The target was a CENP-V/GFA domain-containing protein from Pseudomonadota.

Target sequence: MRAAMQRPYRLSCHCGEIAIEVDAELSRLVECNCSTCRRSGFLHWKVDAAAVRLLTEKRRMSTYIWRGIGEGHHFCPTCGTAILRSGYPGDRVSLNARCIEGVDVFTLEVDRYDGRNDMPPGPLP

Starting binder sequence: SRRLAELERRLRAAKSAAEVVLLMREYLEEAVELFDAMSDAEFDELFAGLSAVRKDVIREWVVEVQKYWRELQQ

The two are predicted to dock like this:
């Protein structure tokens, strides 16, 4: 019997200092092989930005921006856990599904995306 | 139009999401016209050679391009 996880989902960093709540259906995930994603181990769960509620203040996260692309990769400065990426087109954010409490990522469907070779250009001028 | 037909031909030949996004930027008005009128089934047929993940990426950018164009018209 498969365990059913119910929205909203709680995501947290390893040390617990950063937490967010996401009120969206848990969809298929994406593993990206770009230089940043392959190092962070980020497992993409893309949702509408409106579905995300910060349970801790945004300023408690640190941000890494690669070559001015997007709003960056947000992570816990205490434990290093990557939490979300923002600045995606279409008012979407990407959440690190590895941070979902109560979910075994080995049970989820994961598609691979060749971000190394197929990253779309940045935002419109 | 002639530009719209050219855009559709080049989109059909595109092999990556990045290529599609560059085409939408080059043919901005035509892309909005095309995708505003396009059903989900027509979208899937147009990009039948691309993976579901690539199609999802393209859909995100279509939304962004549509928003951008409409803001320019105000």
């Amino acid at each position: 019997m498969r365990a059913a996880m119910q929205r909203p989902y709680r995501l947290s960093c390893h040390c617990g200092e950063i937490a967010i709540e996401v009120d969206a259906e848990l969809s298929r995930l994406v593993e990206c092989n770009c230089s940043t994603c392959r190092r962070s181990g980020f497992l993409h769960w893309k949702v509408d930005a409106a579905a995300v509620r910060l349970l801790t203040e945004k300023r408690r996260m640190s941000t890494y921006i690669w070559r001015g692309i997007g709003e960056g990769h947000h992570f816990c400065p205490t434990c290093g856990t990557a939490i979300l990426r923002s600045g995606y087109p279409g008012d979407r954010v990407s959440l690190n599904a590895r941070c979902i409490e109560g979910v075994d990522v080995f049970t989820l469907e994961v598609d691979r995306y060749d971000g190394r070779n197929d990253m779309p250009p940045g935002p419109l001028p | 139009s002639r530009r719209l037909a050219e855009l559709e031909r080049r989109l059909r030949a595109a092999k990556s999401a990045a290529e599609v996004v560059l085409l939408m930027r080059e043919y901005l008005e035509e892309a909005v016209e095309l995708f505003d009128a396009m059903s989900d089934a027509e979208f899937d047929e147009l990009f039948a050679g691309l993976s579901a993940v690539r199609k999802d990426v393209i859909r995100e950018w279509v939304v962004e391009v549509q928003k951008y164009w409409r803001e320019l018209q105000q």

All structures, and every verdict on whether a swap strengthened, weakened or preserved binding, were computed rather than measured.

## Candidate 1: A17L

In the starting design, the first lead, A17 of helix 2 hydrogen-bonded through its backbone to target D118. What A17L did to predicted binding was weaken it, and the swap was dropped. The variant could not be placed reliably on the target, so crowding by the larger leucine was only a possible cause.

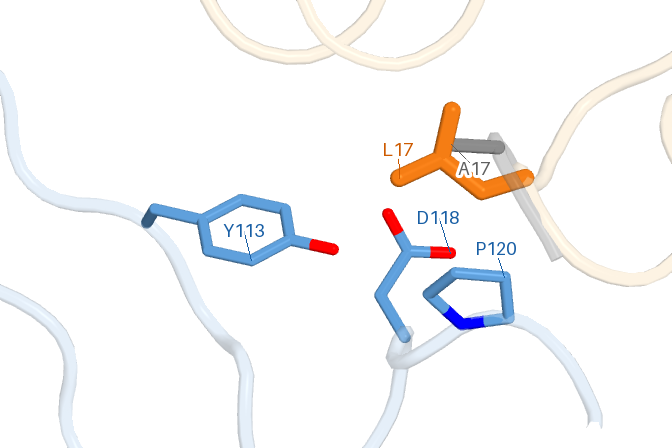
A17L beside target Y113, D118 and P120, with the old side chain gray, the new one orange and target residues blue. Each close-up shows one of several predicted models, with close polar atoms joined by dashes; only those that persist from model to model count as bonds in the text.

## Candidate 2: A17L+Y68R

The same swap near target D118 was paired with Y68R in helix 5, where the tyrosine had rested against target L124. Predicted affinity turned out about unchanged, and the start remained the current lead. Since A17L alone had hurt, Y68R seemed to compensate, though no dependable structure showed how.

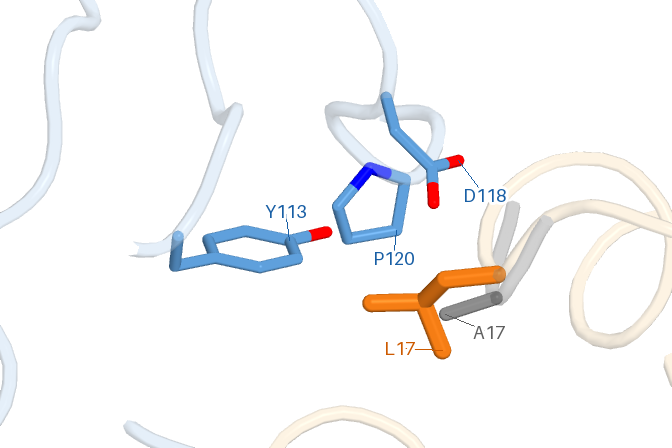
The A17L swap of this pair, with target Y113, D118 and P120.

## Candidate 3: R25H+D56P+E64F

Binder R25 had touched target P121 and L124 and hydrogen-bonded to the G122 backbone. In helix 5, D56 had formed a salt bridge with target R92, while E64 met target P89 and the G90 backbone. The bottom line was poorer predicted binding, and the set was discarded. The binding geometry was uncertain. Proline might have distorted the helix, but no swap could be blamed individually.

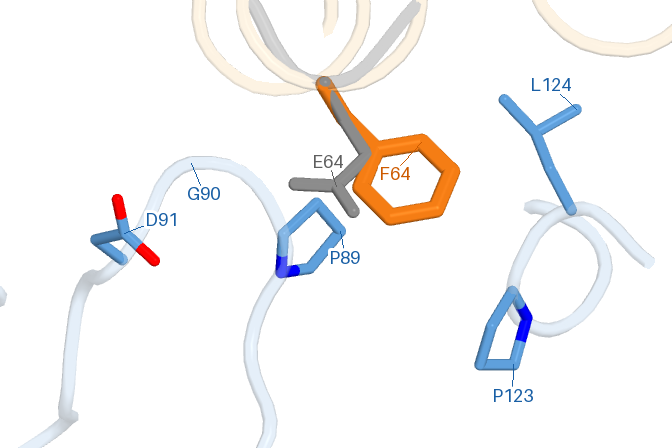
E64F laid onto the current lead's pose, near target P89, G90 and D91.

## Candidate 4: E60A

E60, in binder helix 5, had formed salt bridges with K46 and R92 on the target's strands. Introducing E60A was predicted to lower binding, so glutamate stayed. No trustworthy complex emerged, but a short, neutral alanine presumably left those positive charges without their partner.

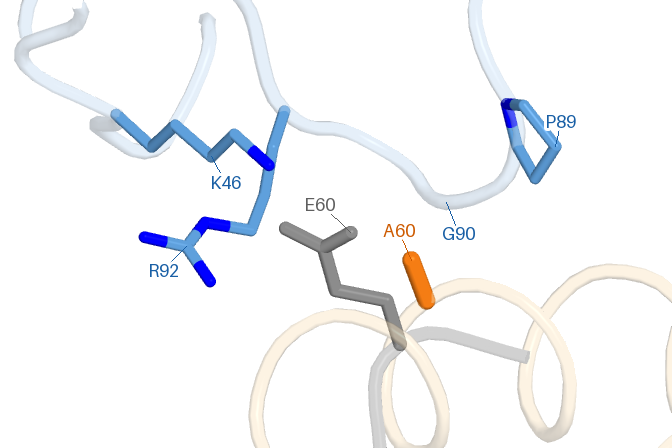
E60A with target K46, P89, G90 and R92.

## Candidate 5: L22M+R54M+E60D

Binder L22 had leaned on target P121, R54 had paired with target D118, and E60 with target K46 and R92. The set was flagged for a predicted loss of affinity and left behind. Its placement was unresolved. Methionine removed the charge at 54 and aspartate shortened the reach at 60, and either could have cost a salt bridge.

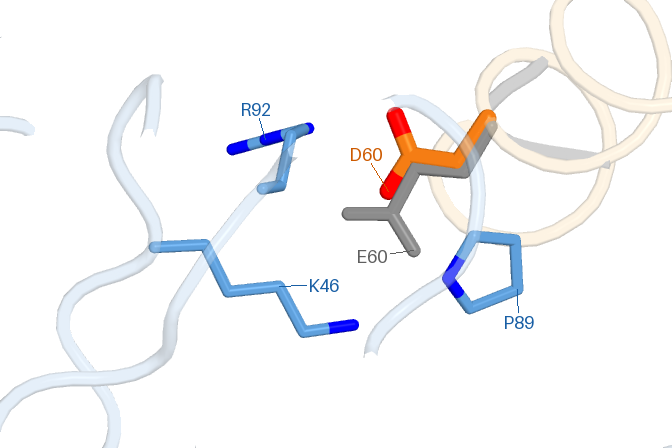
E60D superimposed on the current lead's pose, with target K46, P89 and R92.

## Candidate 6: S16G

S16, in the binder loop just before helix 2, had only grazed target D118. What S16G did to predicted binding was strengthen it greatly, and this candidate became the current lead.

G16 also made only marginal contact with target D118, while the distant binder Y68 gained contact with target P125. These contacts did not explain so large an effect. Glycine allows backbone angles that other residues disfavor, so it may have helped the start of helix 2 settle against the target.

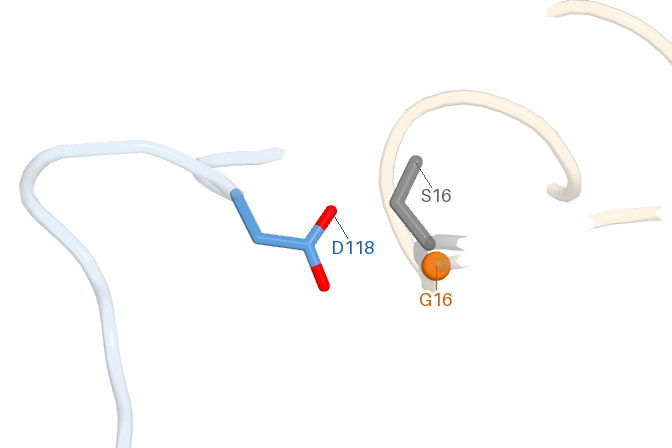
S16G next to target D118.

## Candidate 7: E60K

In the current lead, E60 touched target P89 as well as bridging to target K46 and R92. Computed affinity following E60K turned out far lower, and the swap was rejected. The model gave no reliable arrangement, but repulsion was a natural inference, since a positive side chain had replaced the partner of a lysine and an arginine.

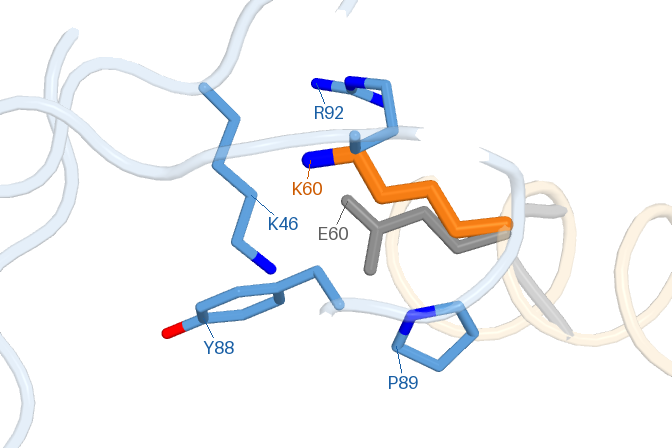
E60K overlaid on the current lead's pose, among target K46, Y88, P89 and R92.

## Candidate 8: A17K+E60T+Y68L

Binder A17 had bonded to target D118, E60 had bridged target K46 and R92, and Y68 had lain against target L124 and P125. The net result was much poorer predicted binding, so the current lead stood. New contacts could not be assigned. Losing the glutamate fitted the earlier results at 60, although the other swaps may have contributed.

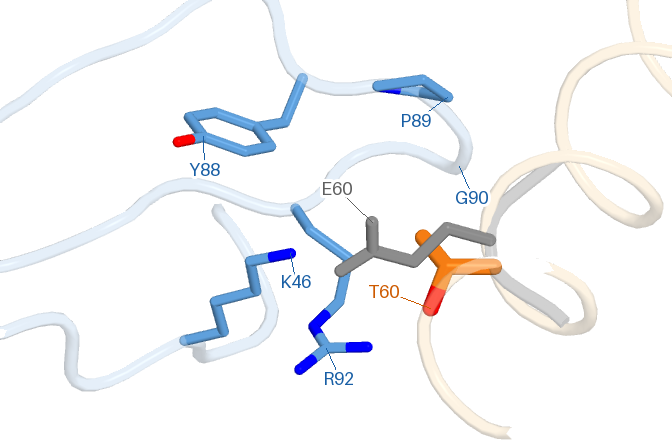
E60T placed on the current lead's pose, near target K46, P89 and R92.

## Candidate 9: V57W+W61V

In helix 5, V57 had touched target Y113, and W61 had spread across target P89, P120 and G122 through L124. Introducing the pair was predicted to lower binding sharply, and neither swap was kept. No clear docking resulted. Exchanging the large and small residues preserved composition, but probably crowded one site while leaving a hollow at the other.

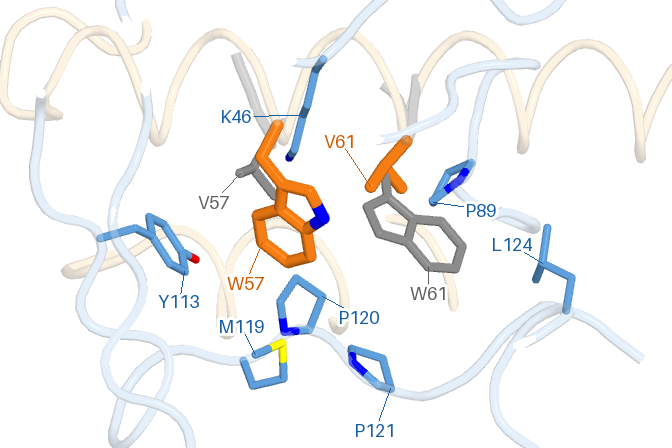
V57W+W61V laid onto the current lead's pose, with target P89, Y113, P120 and L124.

## Candidate 10: E64L

Binder E64 had rested on target P89 and hydrogen-bonded to the G90 backbone. The prediction flagged a large affinity loss, and glutamate was retained.

L64 merely brushed target I69. Binder E60 lost its packing against target K46 and R92, and binder V21 left target P121, while binder A17, E60 and V63 picked up target P120, Y88 and P89, respectively. A leucine side chain cannot hydrogen-bond, so the binder may have slipped for lack of a polar anchor.

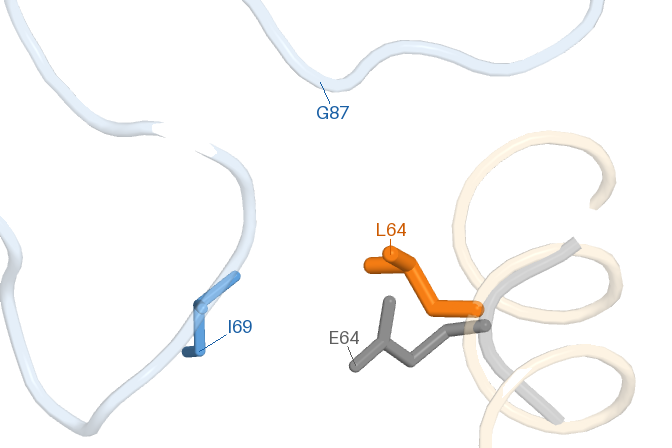
E64L near target I69 and G87, with the old binder laid onto the new pose.

## Candidate 11: D56E

Binder D56 had formed a salt bridge with target R92. What D56E did to predicted binding was leave it about as it was, and the current lead kept aspartate. E56 made the same bridge, although binder Y68 lost touch with target P125. The position apparently tolerated extra length when the charge was preserved.

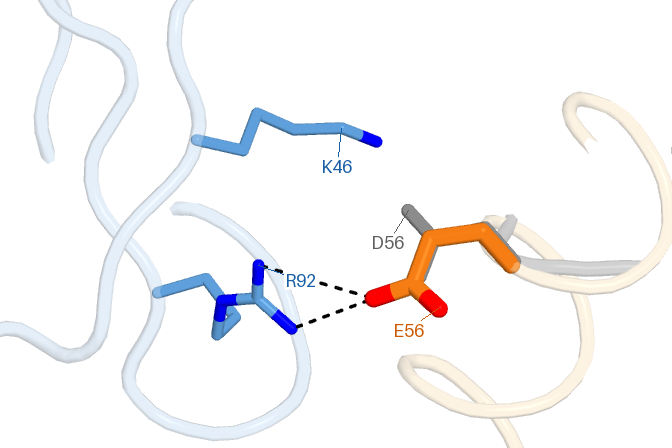
D56E with target K46 and R92.

## Candidate 12: R25W+V63P+K67R

In helix 2, R25 had contacted target P121, G122 and L124. In helix 5, V63 had touched target G90, and K67 had made a salt bridge with target D91. Modelled affinity turned out higher, making this the current lead.

W25 lay along target P121 through L124 and hydrogen-bonded to the backbones of P121 and G122. Binder P63 had no lasting contact, and R67 only skimmed target G90 and D91. Binder W61 gained target Y88 and binder Y68 gained target P123, but the D56 bridge and E60's packing against target P89 and R92 were lost. A broad aromatic ring suits a proline-rich loop, so W25 plausibly helped, though it was never tested alone.

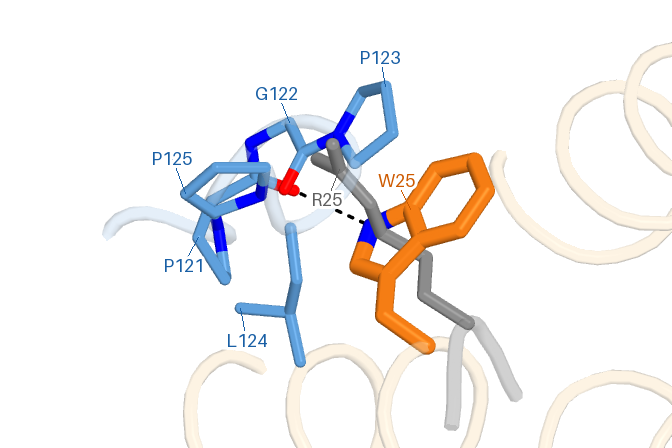
R25W alongside target P121 through P125.

## Candidate 13: A17K+W25T

Binder A17 had held target D118 through a backbone hydrogen bond, and W25 had covered target P121 through L124. The bottom line was far poorer predicted binding, and both swaps were dropped. No convincing complex was obtained. Threonine was probably too small to replace the ring, but A17K could have shared the blame.

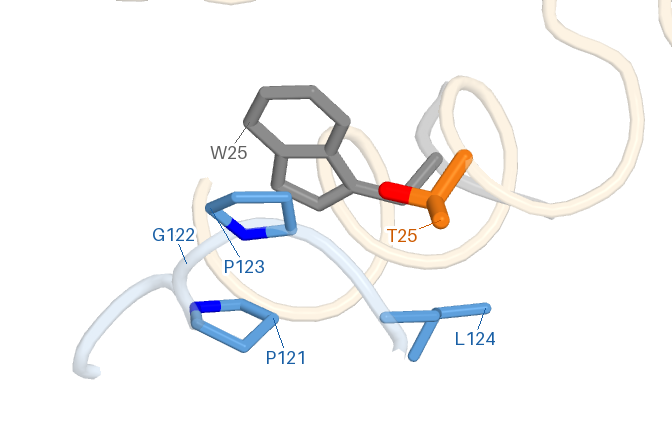
W25T superimposed on the current lead's pose, beside target P121 through L124.

## Candidate 14: L22A+P63V

L22 in helix 2 had pressed against target P121, whereas P63 in helix 5 had no stable partner. Introducing L22A+P63V was predicted to raise binding, and the candidate became the current lead.

A22 scarcely reached target P121, while the restored V63 again met target G90. Binder D56 regained its bridge to target R92, E60 packed against that arginine again, and binder R67 hydrogen-bonded to the target G90 backbone. Removing proline probably made helix 5 more regular, though the share due to L22A remained unknown.

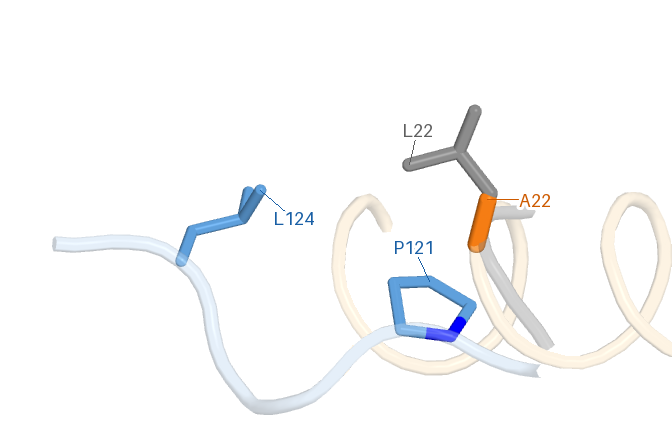
L22A near target P121 and L124.

## Candidate 15: D56G+V63L

Binder D56 had paired with target R92, and V63 had sat against target G90. This pair was flagged for lower predicted affinity and set aside. G56 kept no persistent contact, and L63 hardly met target G90. Binder E60 also lost its hold on target R92, and binder R67 its hydrogen bond. The missing charge, glycine's flexibility or leucine's bulk could each have loosened helix 5.

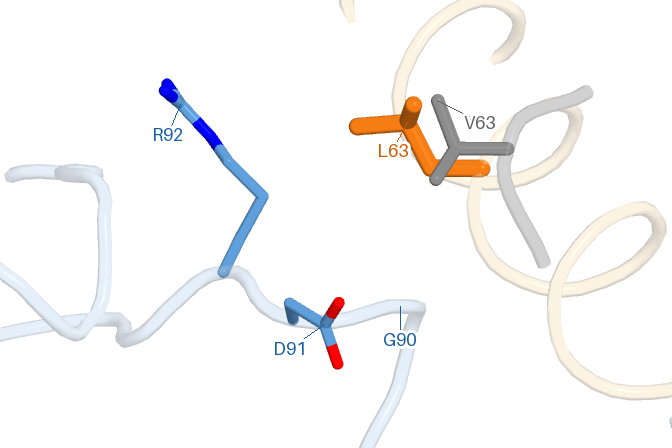
V63L with target G90, D91 and R92.

## Candidate 16: A18Y+E64Y+R67Y

A18 in helix 2 had nestled against target D118 and bonded to it through the binder backbone. Binder E64 had touched target Y88 and P89, and both E64 and R67 had hydrogen-bonded to the target G90 backbone. What the tyrosines did to predicted binding was weaken it severely, and none was carried forward.

Y18 kept target D118 and added P121, while Y64 and Y67 both lay on target P89. However, the bonds to target G90 vanished, along with binder D56's bridge, E60's packing on target R92 and W61's on target P89. Added aromatic surface apparently could not replace what was lost.

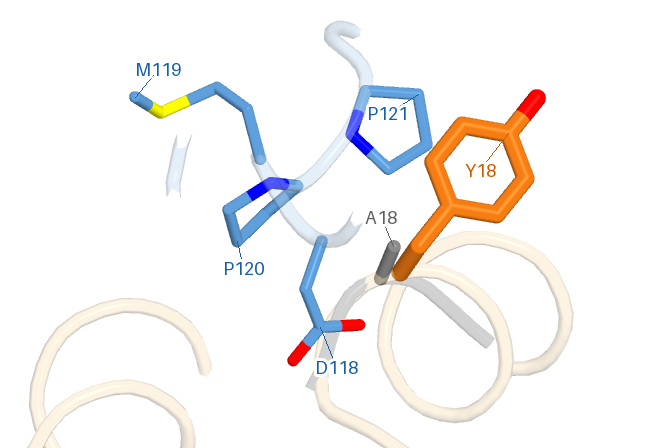
A18Y beside target D118 through P121.

## Candidate 17: A18T

Here binder A18, which had sat directly against target D118, was changed alone. Predicted affinity following A18T turned out far lower, so alanine stayed. T18 kept the backbone bond and added hydrogen bonds to target D118 and the M119 backbone, so the contacts did not explain the loss. Threonine's weaker preference for helices, or the cost of burying its hydroxyl, may have outweighed them.

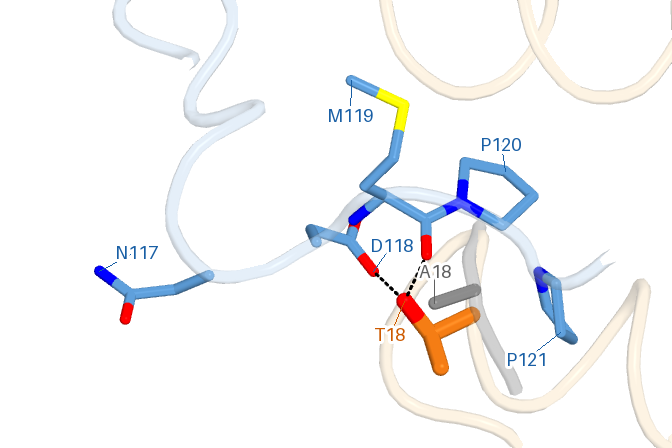
A18T with target N117 through P121.

## Candidate 18: A17V+V57L+W61V

Binder A17 had bonded to target D118, V57 had touched target Y113 and P120, and W61 had spanned target Y88, P89 and P120 through G122. The verdict was much poorer predicted binding, and the current lead was kept. The variant's position on the target was uncertain. As in candidate 9, losing the tryptophan was a likely but unisolated cause.

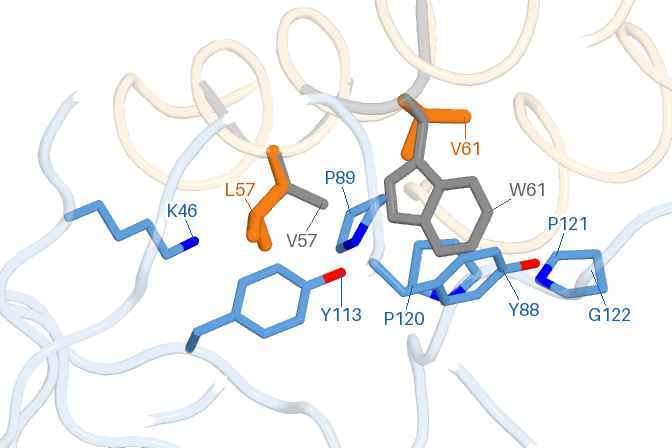
V57L+W61V overlaid on the current lead's pose, with target Y88, P89, Y113 and P120.

## The resulting design and what the target favored

Candidate 14 was the best overall, with far better predicted binding than the start and a confidently modelled interface. It carried S16G+L22A+R25W+K67R.

Final binder sequence: SRRLAELERRLRAAKGAAEVVALMWEYLEEAVELFDAMSDAEFDELFAGLSAVRKDVIREWVVEVQRYWRELQQ

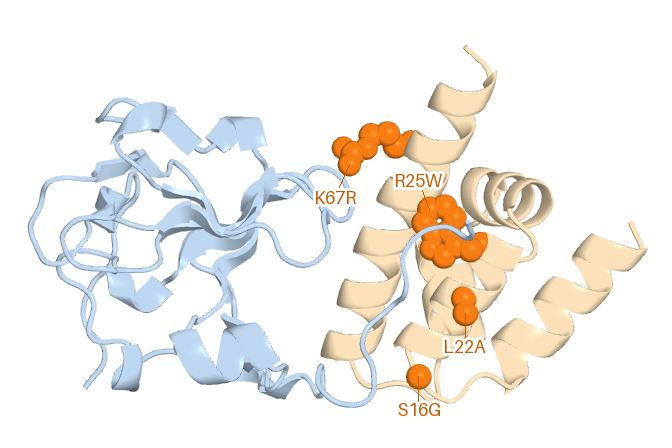
The whole final complex, with the target pale blue, the binder pale orange and side chains that differ from the start as orange spheres.

The predictions favored a nonpolar center against the target's proline-rich loops. Binder V21, W25 and W61 together covered target P120 through P123, with W61 also reaching target Y88 and P89, while binder V53 and V57 lay against target Y113.

Around that center, they favored matched polar groups. The clearest cases were binder E60, facing target K46 and R92, and binder E64, bonding to the target G90 backbone. Either acid served at binder position 56, and binder R54 and R67 met target D118 and G90, though neither arginine was tested alone. Near target D118, small binder residues fared best: glycine at 16 and alanine at 17 and 18.

The predictions argued against neutralizing or reversing the charge of binder E60, making E64 hydrophobic, or enlarging A18, even when that added contacts. Less directly, since the evidence came from combined swaps, they also disfavored shrinking W25 or W61 and putting proline or glycine at binder position 56.